# Fitting a minibinder to an Nmd3 N-terminal domain

The binder covers a helix and a neighboring strand on its target, a surface where hydrophobic side chains lie beside charged ones. The target is an Nmd3 N-terminal domain-containing protein from a Candidatus Woesearchaeota archaeon.

Target: MPSSSRSSKPLSKALTYRYKPPGDKHENYFEAKLQLRPYDESMIRFAIDQIDNNNKVRIAKVVELKTGVDFYLSSRKFAAMMGKKLKKKFPGGKVLVTKTLFGQNKQTSKIIYRVTVLFRLN

Starting binder, a helical protein of 77 residues: SEEEEIERIIERIRREYPGASPLFQIFLERVLQRIPEAKNLEAARALYEALRAAPNFQEMINVAWEAYREMRAEEQQ

Structure prediction before any mutation:
């Protein structure tokens, strides 16, 4: 999260090309974190291929580490499914799913949960 | 033509940014594949300028990822 924790600040001159009008500011919203360990190109490519093939999931943020990659995703269901797909594609790996408390909606008092799916190969 | 200019910009990006990490390469290649399909010269120019302006490697990754995210958003309807 340190270098790309949010996109509320516009990237300076990074991107100026046309896109849909502002009003769909859900690009920073996330419900899940998919953690891939270790840093492995095959796992990363597979995960991104699956994200690309799903029209409804968004990546809110990506964190690259020496030890792996974290994808912050808009869908808990997708993250859980990715754990299963990764286990099937890379059968030596292990999936760990945890729930984390992210906060409470101040207007509704509802507890906000996020899911973390860790896939560790070897 | 605009198509030729787009291809020249893409070739320049590939030459000048041959990729330092698999994550960067994956995002960049996905974006570079889509720019000619969209015939979007403005997007090609903006990407190159953003990569040049990045002050370090982490910001280069952010540029590629943001470009990828915006193109996915445009295609998700």
């Amino acid at each position: 999260m340190p270098s790309s924790s949010r996109s509320s600040k516009p990237l300076s001159k990074a991107l100026t090309y046309r896109y849909k009008p502002p009003g769909d500011k859900h690009e920073n919203y996330f419900e899940a974190k998919l953690q891939l360990r270790p840093y492995d190109e095959s796992m990363i490519r597979f995960a991104i291929d699956q994200i690309d093939n799903n029209n409804k999931v968004r990546i809110a943020k990506v964190v690259e580490l020496k030890t792996g990659v974290d994808f912050y995703l808009s869908s808990r269901k997708f993250a859980a499914m990715m754990g299963k797909k990764l286990k099937k594609k890379f059968p030596g790996g292990k999936v760990l799913v945890t729930k984390t408390l992210f906060g409470q909606n101040k207007q509704t008092s509802k507890i906000i949960y996020r899911v973390t799916v860790l896939f560790r190969l070897n | 033509s605009e198509e030729e200019e787009i291809e020249r910009i893409i070739e320049r990006i590939r030459r000048e940014y041959p990729g330092a990490s698999p994550l960067f390469q994956i995002f960049l290649e996905r974006v570079l594949q889509r720019i000619p399909e969209a015939k979007n010269l403005e997007a090609a120019r903006a990407l190159y300028e953003a990569l040049r302006a990045a002050p370090n490697f982490q910001e280069m990754i952010n540029v590629a990822w943001e470009a990828y995210r915006e193109m996915r958003a445009e295609e998700q309807q």

The structures and binding effects here may be plausible, but all are computed and none is measured. Each trial makes substitutions in the parent, the best binder so far.

## The binder's second and fourth helices

What do P to N at position 22 and R to Q at position 69 do? P22 rests on target Y39 and E41, while R69 hydrogen-bonds to the backbone of target E27 and A60.

Prediction: Affinity falls, and the parent stays. The binder shifts, N22 adds a backbone hydrogen bond to target Y39, and Q69 bonds to the backbone of target I59 instead. Neither substitution can be blamed separately.

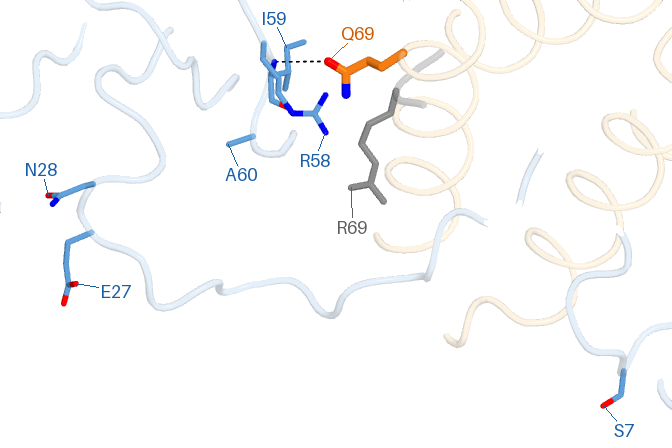
R to Q at position 69 near target E27, I59 and A60, with the old side chain gray, the new one orange and the target blue. These views use one predicted model apiece and draw its polar contacts as dashes; only those that persist from model to model count as bonds in the text.

How about P to V at position 22, with E to R at position 49? P22 lies against target Y39 and E41; E49 has no lasting contact.

Prediction: Binding is improved, and this becomes the parent. V22 adds a backbone hydrogen bond to target Y39 and reaches target I44, while R49 stays clear. The extra hydrophobic packing may help, though valine is not tested alone.

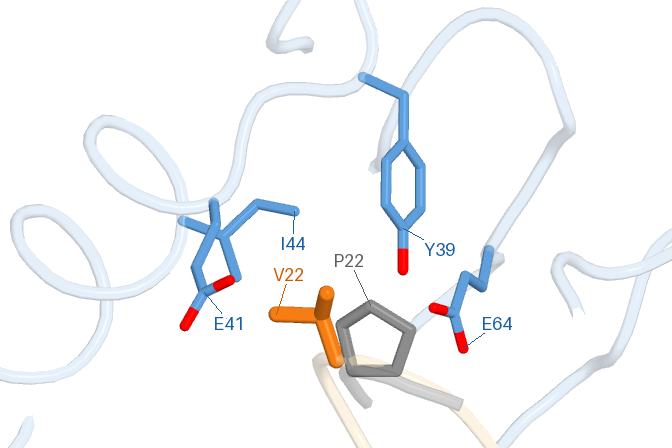
P to V at position 22 near target Y39, E41 and I44, with the old binder overlaid on the new pose.

What follows from V to A at position 31, A to R at position 50 and Y to F at position 68? Only Y68 steadily touches the target, packing against and hydrogen-bonding to its D52.

Prediction: This is a poorer binder and is set aside. The pose moves, and F68 still meets target D52, without the hydrogen bond. Positions 31 and 50 remain out of contact, though they could affect the binder's fold.

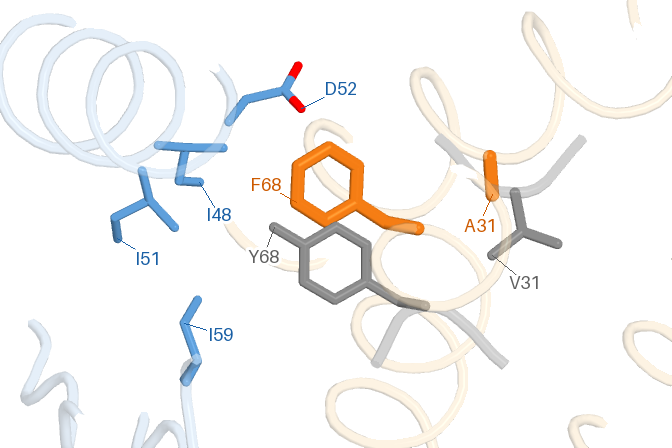
Y to F at position 68 and V to A at position 31, with target I51, D52 and I59.

What if Y to F at position 68 comes with I to T at position 26 and R to S at position 69? Y68 bonds to target D52, and I26 lies on target R45 and I48. R69 touches target Y19 and bonds to the backbone of target E27 and I59.

Prediction: Affinity rises, and all three are carried forward. In a shifted pose, F68 packs against target D52 and I59, T26 adds a hydrogen bond to target R45, and S69 only grazes I59. Phenylalanine may suit the hydrophobic patch, but the credit belongs to the combination.

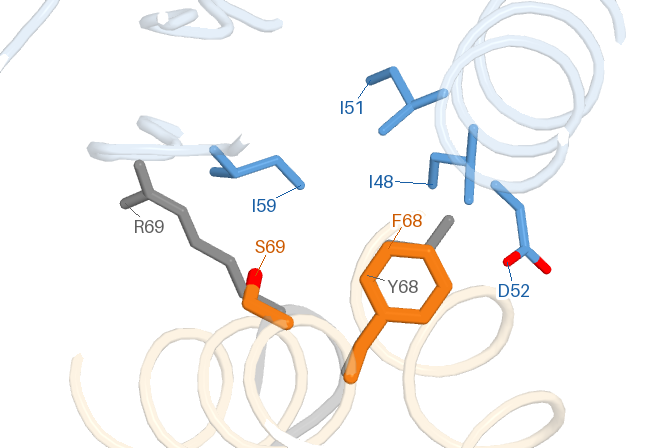
Y to F at position 68 and R to S at position 69 near target D52 and I59, with the old binder overlaid on the new pose.

## Around the target's D49 and D52

Does R to K at position 30 matter? R30 forms salt bridges with target D49 and D52.

Prediction: The substitution is favorable and joins the parent. K30 keeps those bridges and adds packing against target I48 and D52. Its slimmer chain probably fits the isoleucine better while still delivering a positive charge.

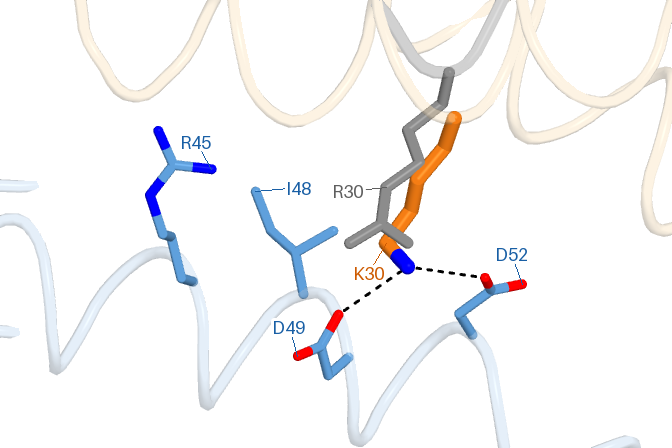
R to K at position 30 beside target I48, D49 and D52.

What comes of T to W at position 26 and F to Y at position 57? T26 sits against target R45 and I48; F57 brushes target E64.

Prediction: Binding is greatly reduced, so both are dropped. W26 reaches target I48, D49 and D52, while Y57 remains marginal. The binder moves and its L23 loses contacts with target Y39 and V62, suggesting that tryptophan is too bulky here.

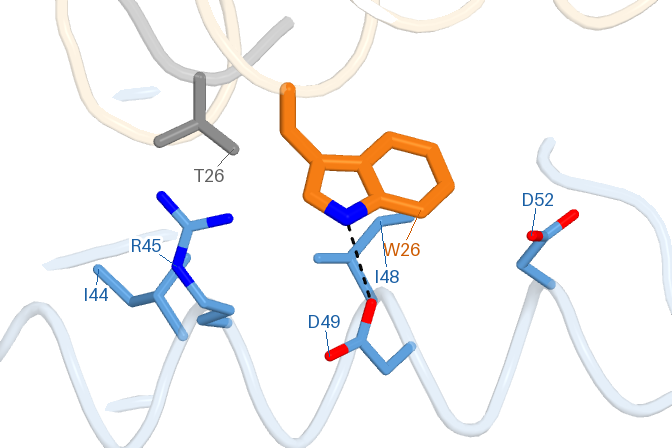
T to W at position 26 among target R45, I48, D49 and D52.

And R to K at position 72? R72 forms a salt bridge with target D52 and bonds to the backbone of target I51, N54 and V57.

Prediction: Binding is essentially unchanged, and arginine stays. K72 loses the bridge and the I51 bond but still reaches the N54 and V57 backbone, which may be enough.

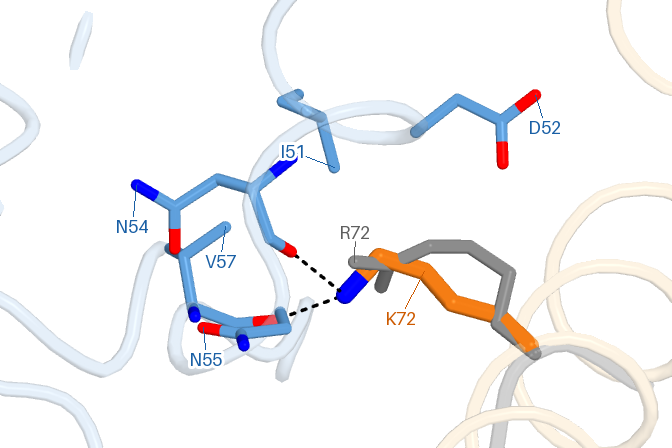
R to K at position 72 beside target I51, D52, N54 and V57.

What happens with E to M at position 42 and F to Y at position 68? E42 skims target S12, and F68 nestles against target I51, D52 and I59.

Prediction: Affinity falls sharply, and the parent stands. M42 makes no steady contact. Y68 hydrogen-bonds to target D52 but leaves I51, and the shifted binder's V22 loses target Y39. The hydroxyl may favor a less suitable pose, though its effect is not isolated.

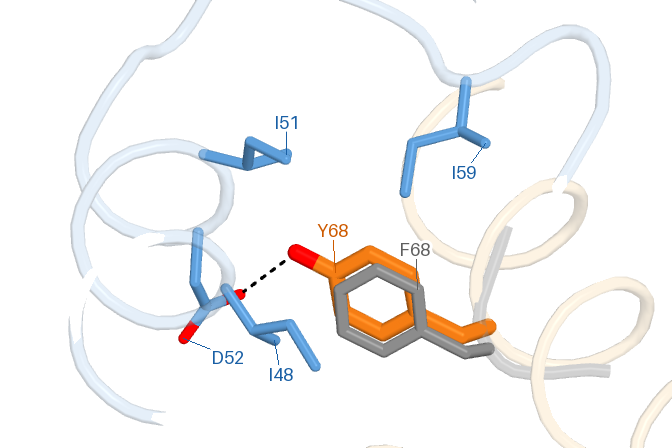
F to Y at position 68 beside target I51, D52 and I59.

## The target's strand and N-terminal helix

How does the binder take S to M at position 21 and N to F at position 62? S21 hydrogen-bonds to target E64; N62 lightly touches target V62.

Prediction: The pair is strongly unfavorable and is discarded. The pose changes, M21 only grazes target Y39 and E64, and F62 finds no steady partner. Losing serine's hydrogen bond is one plausible cause.

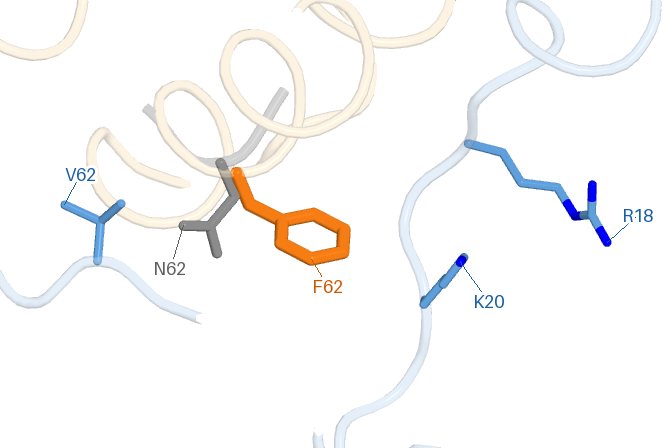
N to F at position 62, with target R18, K20 and V62.

What about L to Y at position 47? L47 has only a faint contact with target L15.

Prediction: Affinity falls, so leucine remains. Y47 has no stable target contact, yet the binder shifts and its K30 loses packing against target I48 and D49. The larger ring may act indirectly, through the binder's own helices.

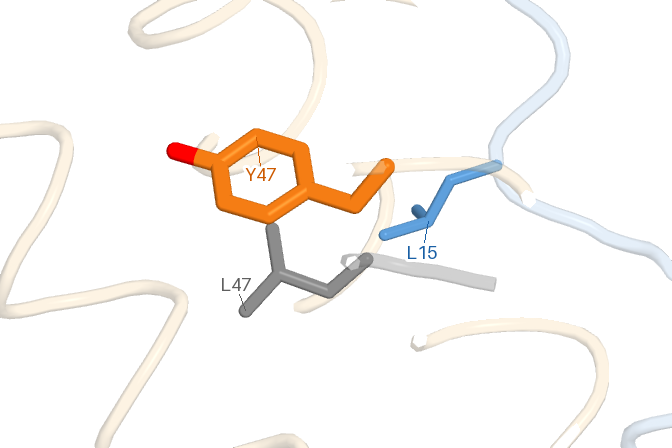
L to Y at position 47 near target L15.

Does Q to N at position 58 make a difference? Q58 hydrogen-bonds to the backbone of target V62.

Prediction: Binding is about the same, and the parent is retained. The shorter N58 loses that bond, which apparently contributes little.

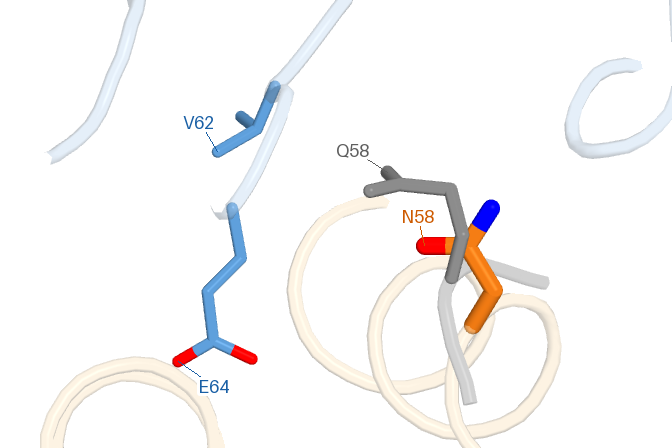
Q to N at position 58 near target V62 and E64.

## Across the interface, from target Y39 to I59

What is the effect of V to R at position 22, I to M at position 35 and F to N at position 68? V22 touches target Y39, E41 and I44, I35 has no steady contact, and F68 covers target I51, D52 and I59.

Prediction: This is a much poorer binder and goes no further. In an altered pose, R22 forms a salt bridge with target E41 but leaves I44, N68 only hydrogen-bonds to target D52, and M35 stays clear. The polar gains probably cannot replace the hydrophobic packing.

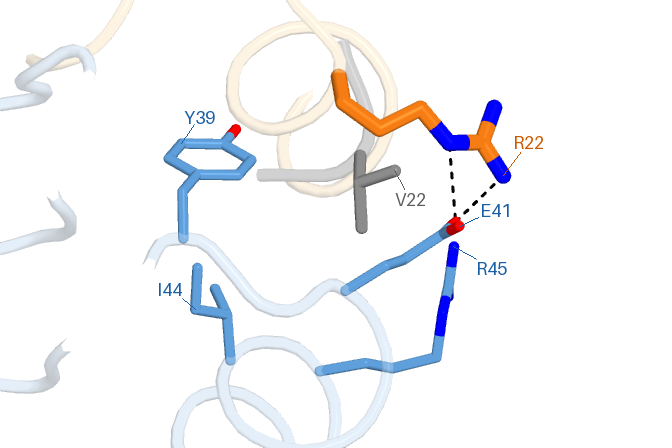
V to R at position 22 near target Y39, E41 and I44.

What does F to W at position 68 do alone? F68 lies against target I51, D52 and I59.

Prediction: Binding is strongly reduced, and phenylalanine stays. W68 keeps those neighbors and hydrogen-bonds to D52, but binder V22 loses target Y39. Tyrosine and asparagine also make that D52 bond, so this site seems to prefer a modest ring with no polar group.

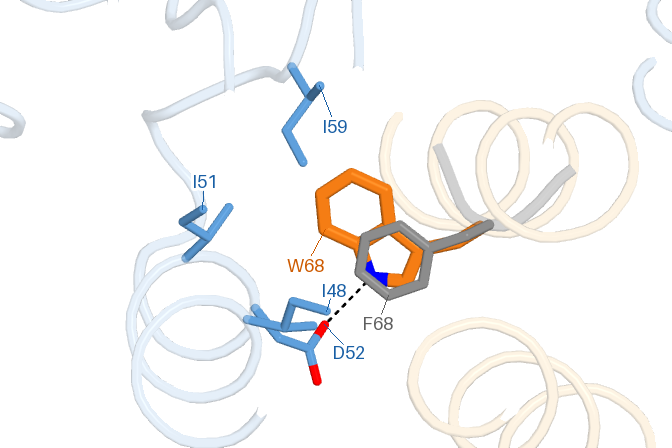
F to W at position 68 beside target I51, D52 and I59.

What about W to G at position 65? W65 spreads over target I59, A60, K61 and V62.

Prediction: Affinity hardly changes, and the parent is kept. G65 scarcely meets target I59, but binder Q58 and N62 gain hydrogen bonds to the backbone of target E64 and V62, which may compensate.

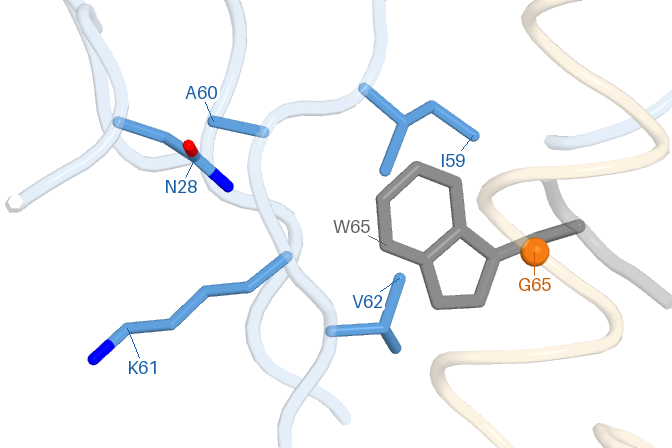
W to G at position 65 over target I59, A60, K61 and V62.

How do V to K at position 22, N to S at position 62 and E to D at position 70 fare? V22 contacts target Y39, E41 and I44, N62 grazes target V62, and E70 rests on target P10, L11 and A14.

Prediction: Affinity falls, and none is adopted. K22 trades target I44 for a salt bridge with E41, S62 loses touch, and D70 keeps only target A14. Lost packing at either position 22 or 70 could be responsible.

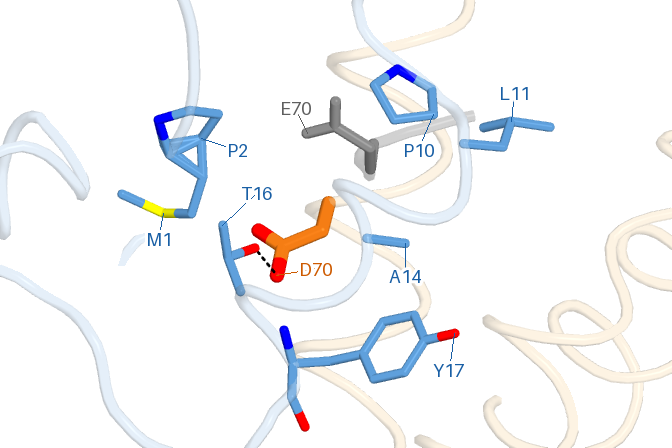
E to D at position 70 near target P10, L11 and A14.

What results from E to L at position 66, R to K at position 72 and E to D at position 74? E66 and E74 brush target R18 and S7, respectively. R72 pairs with target D52 and bonds to the nearby target backbone.

Prediction: Binding is essentially unchanged, leaving the parent in place. L66 remains peripheral and D74 loses contact. K72 again gives up the salt bridge but holds the backbone of target N54 and V57.

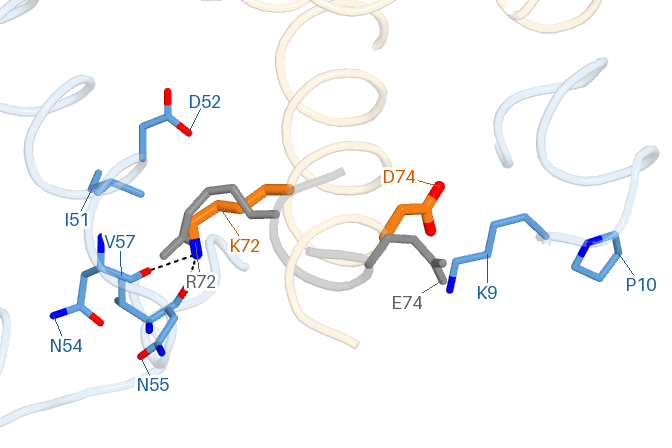
R to K at position 72 and E to D at position 74, with target D52, N54 and V57.

## What this target wants from a binder

The best design carries V22, T26, K30, R49, F68 and S69. It is a far better predicted binder than the start, with a confidently modelled interface.

Final binder: SEEEEIERIIERIRREYPGASVLFQTFLEKVLQRIPEAKNLEAARALYRALRAAPNFQEMINVAWEAFSEMRAEEQQ

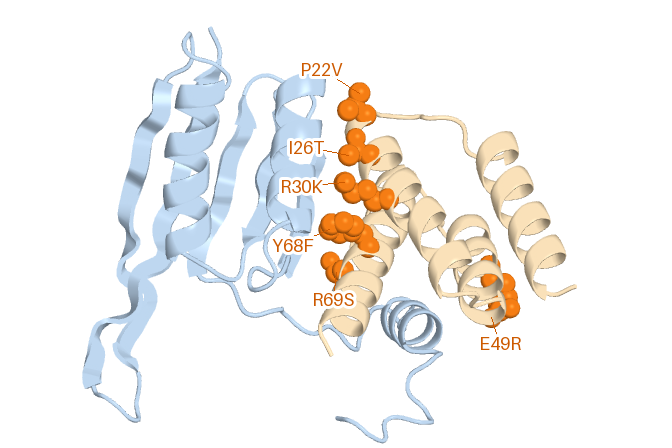
The final complex, with the target pale blue, the binder pale orange and the substituted side chains as orange spheres.

The predictions favor compact hydrophobic packing along the target's helix and strand. Binder V22 covers target Y39 and I44, and F68 covers target I51 and I59. Binder L23 and F27, never substituted, meet target V62 and F71.

Among the polar contacts, lysine is preferred to arginine at binder position 30, facing target D49 and D52. Either serves at position 72, and the best design retains S21 against target E64. Binder W65 and Q58 each appear individually dispensable.

The substitutions to avoid are tryptophan at position 68 and tyrosine at position 47. Evidence from combinations also argues against other hydrogen-bonding side chains at 68, great bulk at 26 and positive charge at 22. On this surface, an added hydrogen bond or salt bridge is not expected to enhance affinity when it comes at the cost of packing.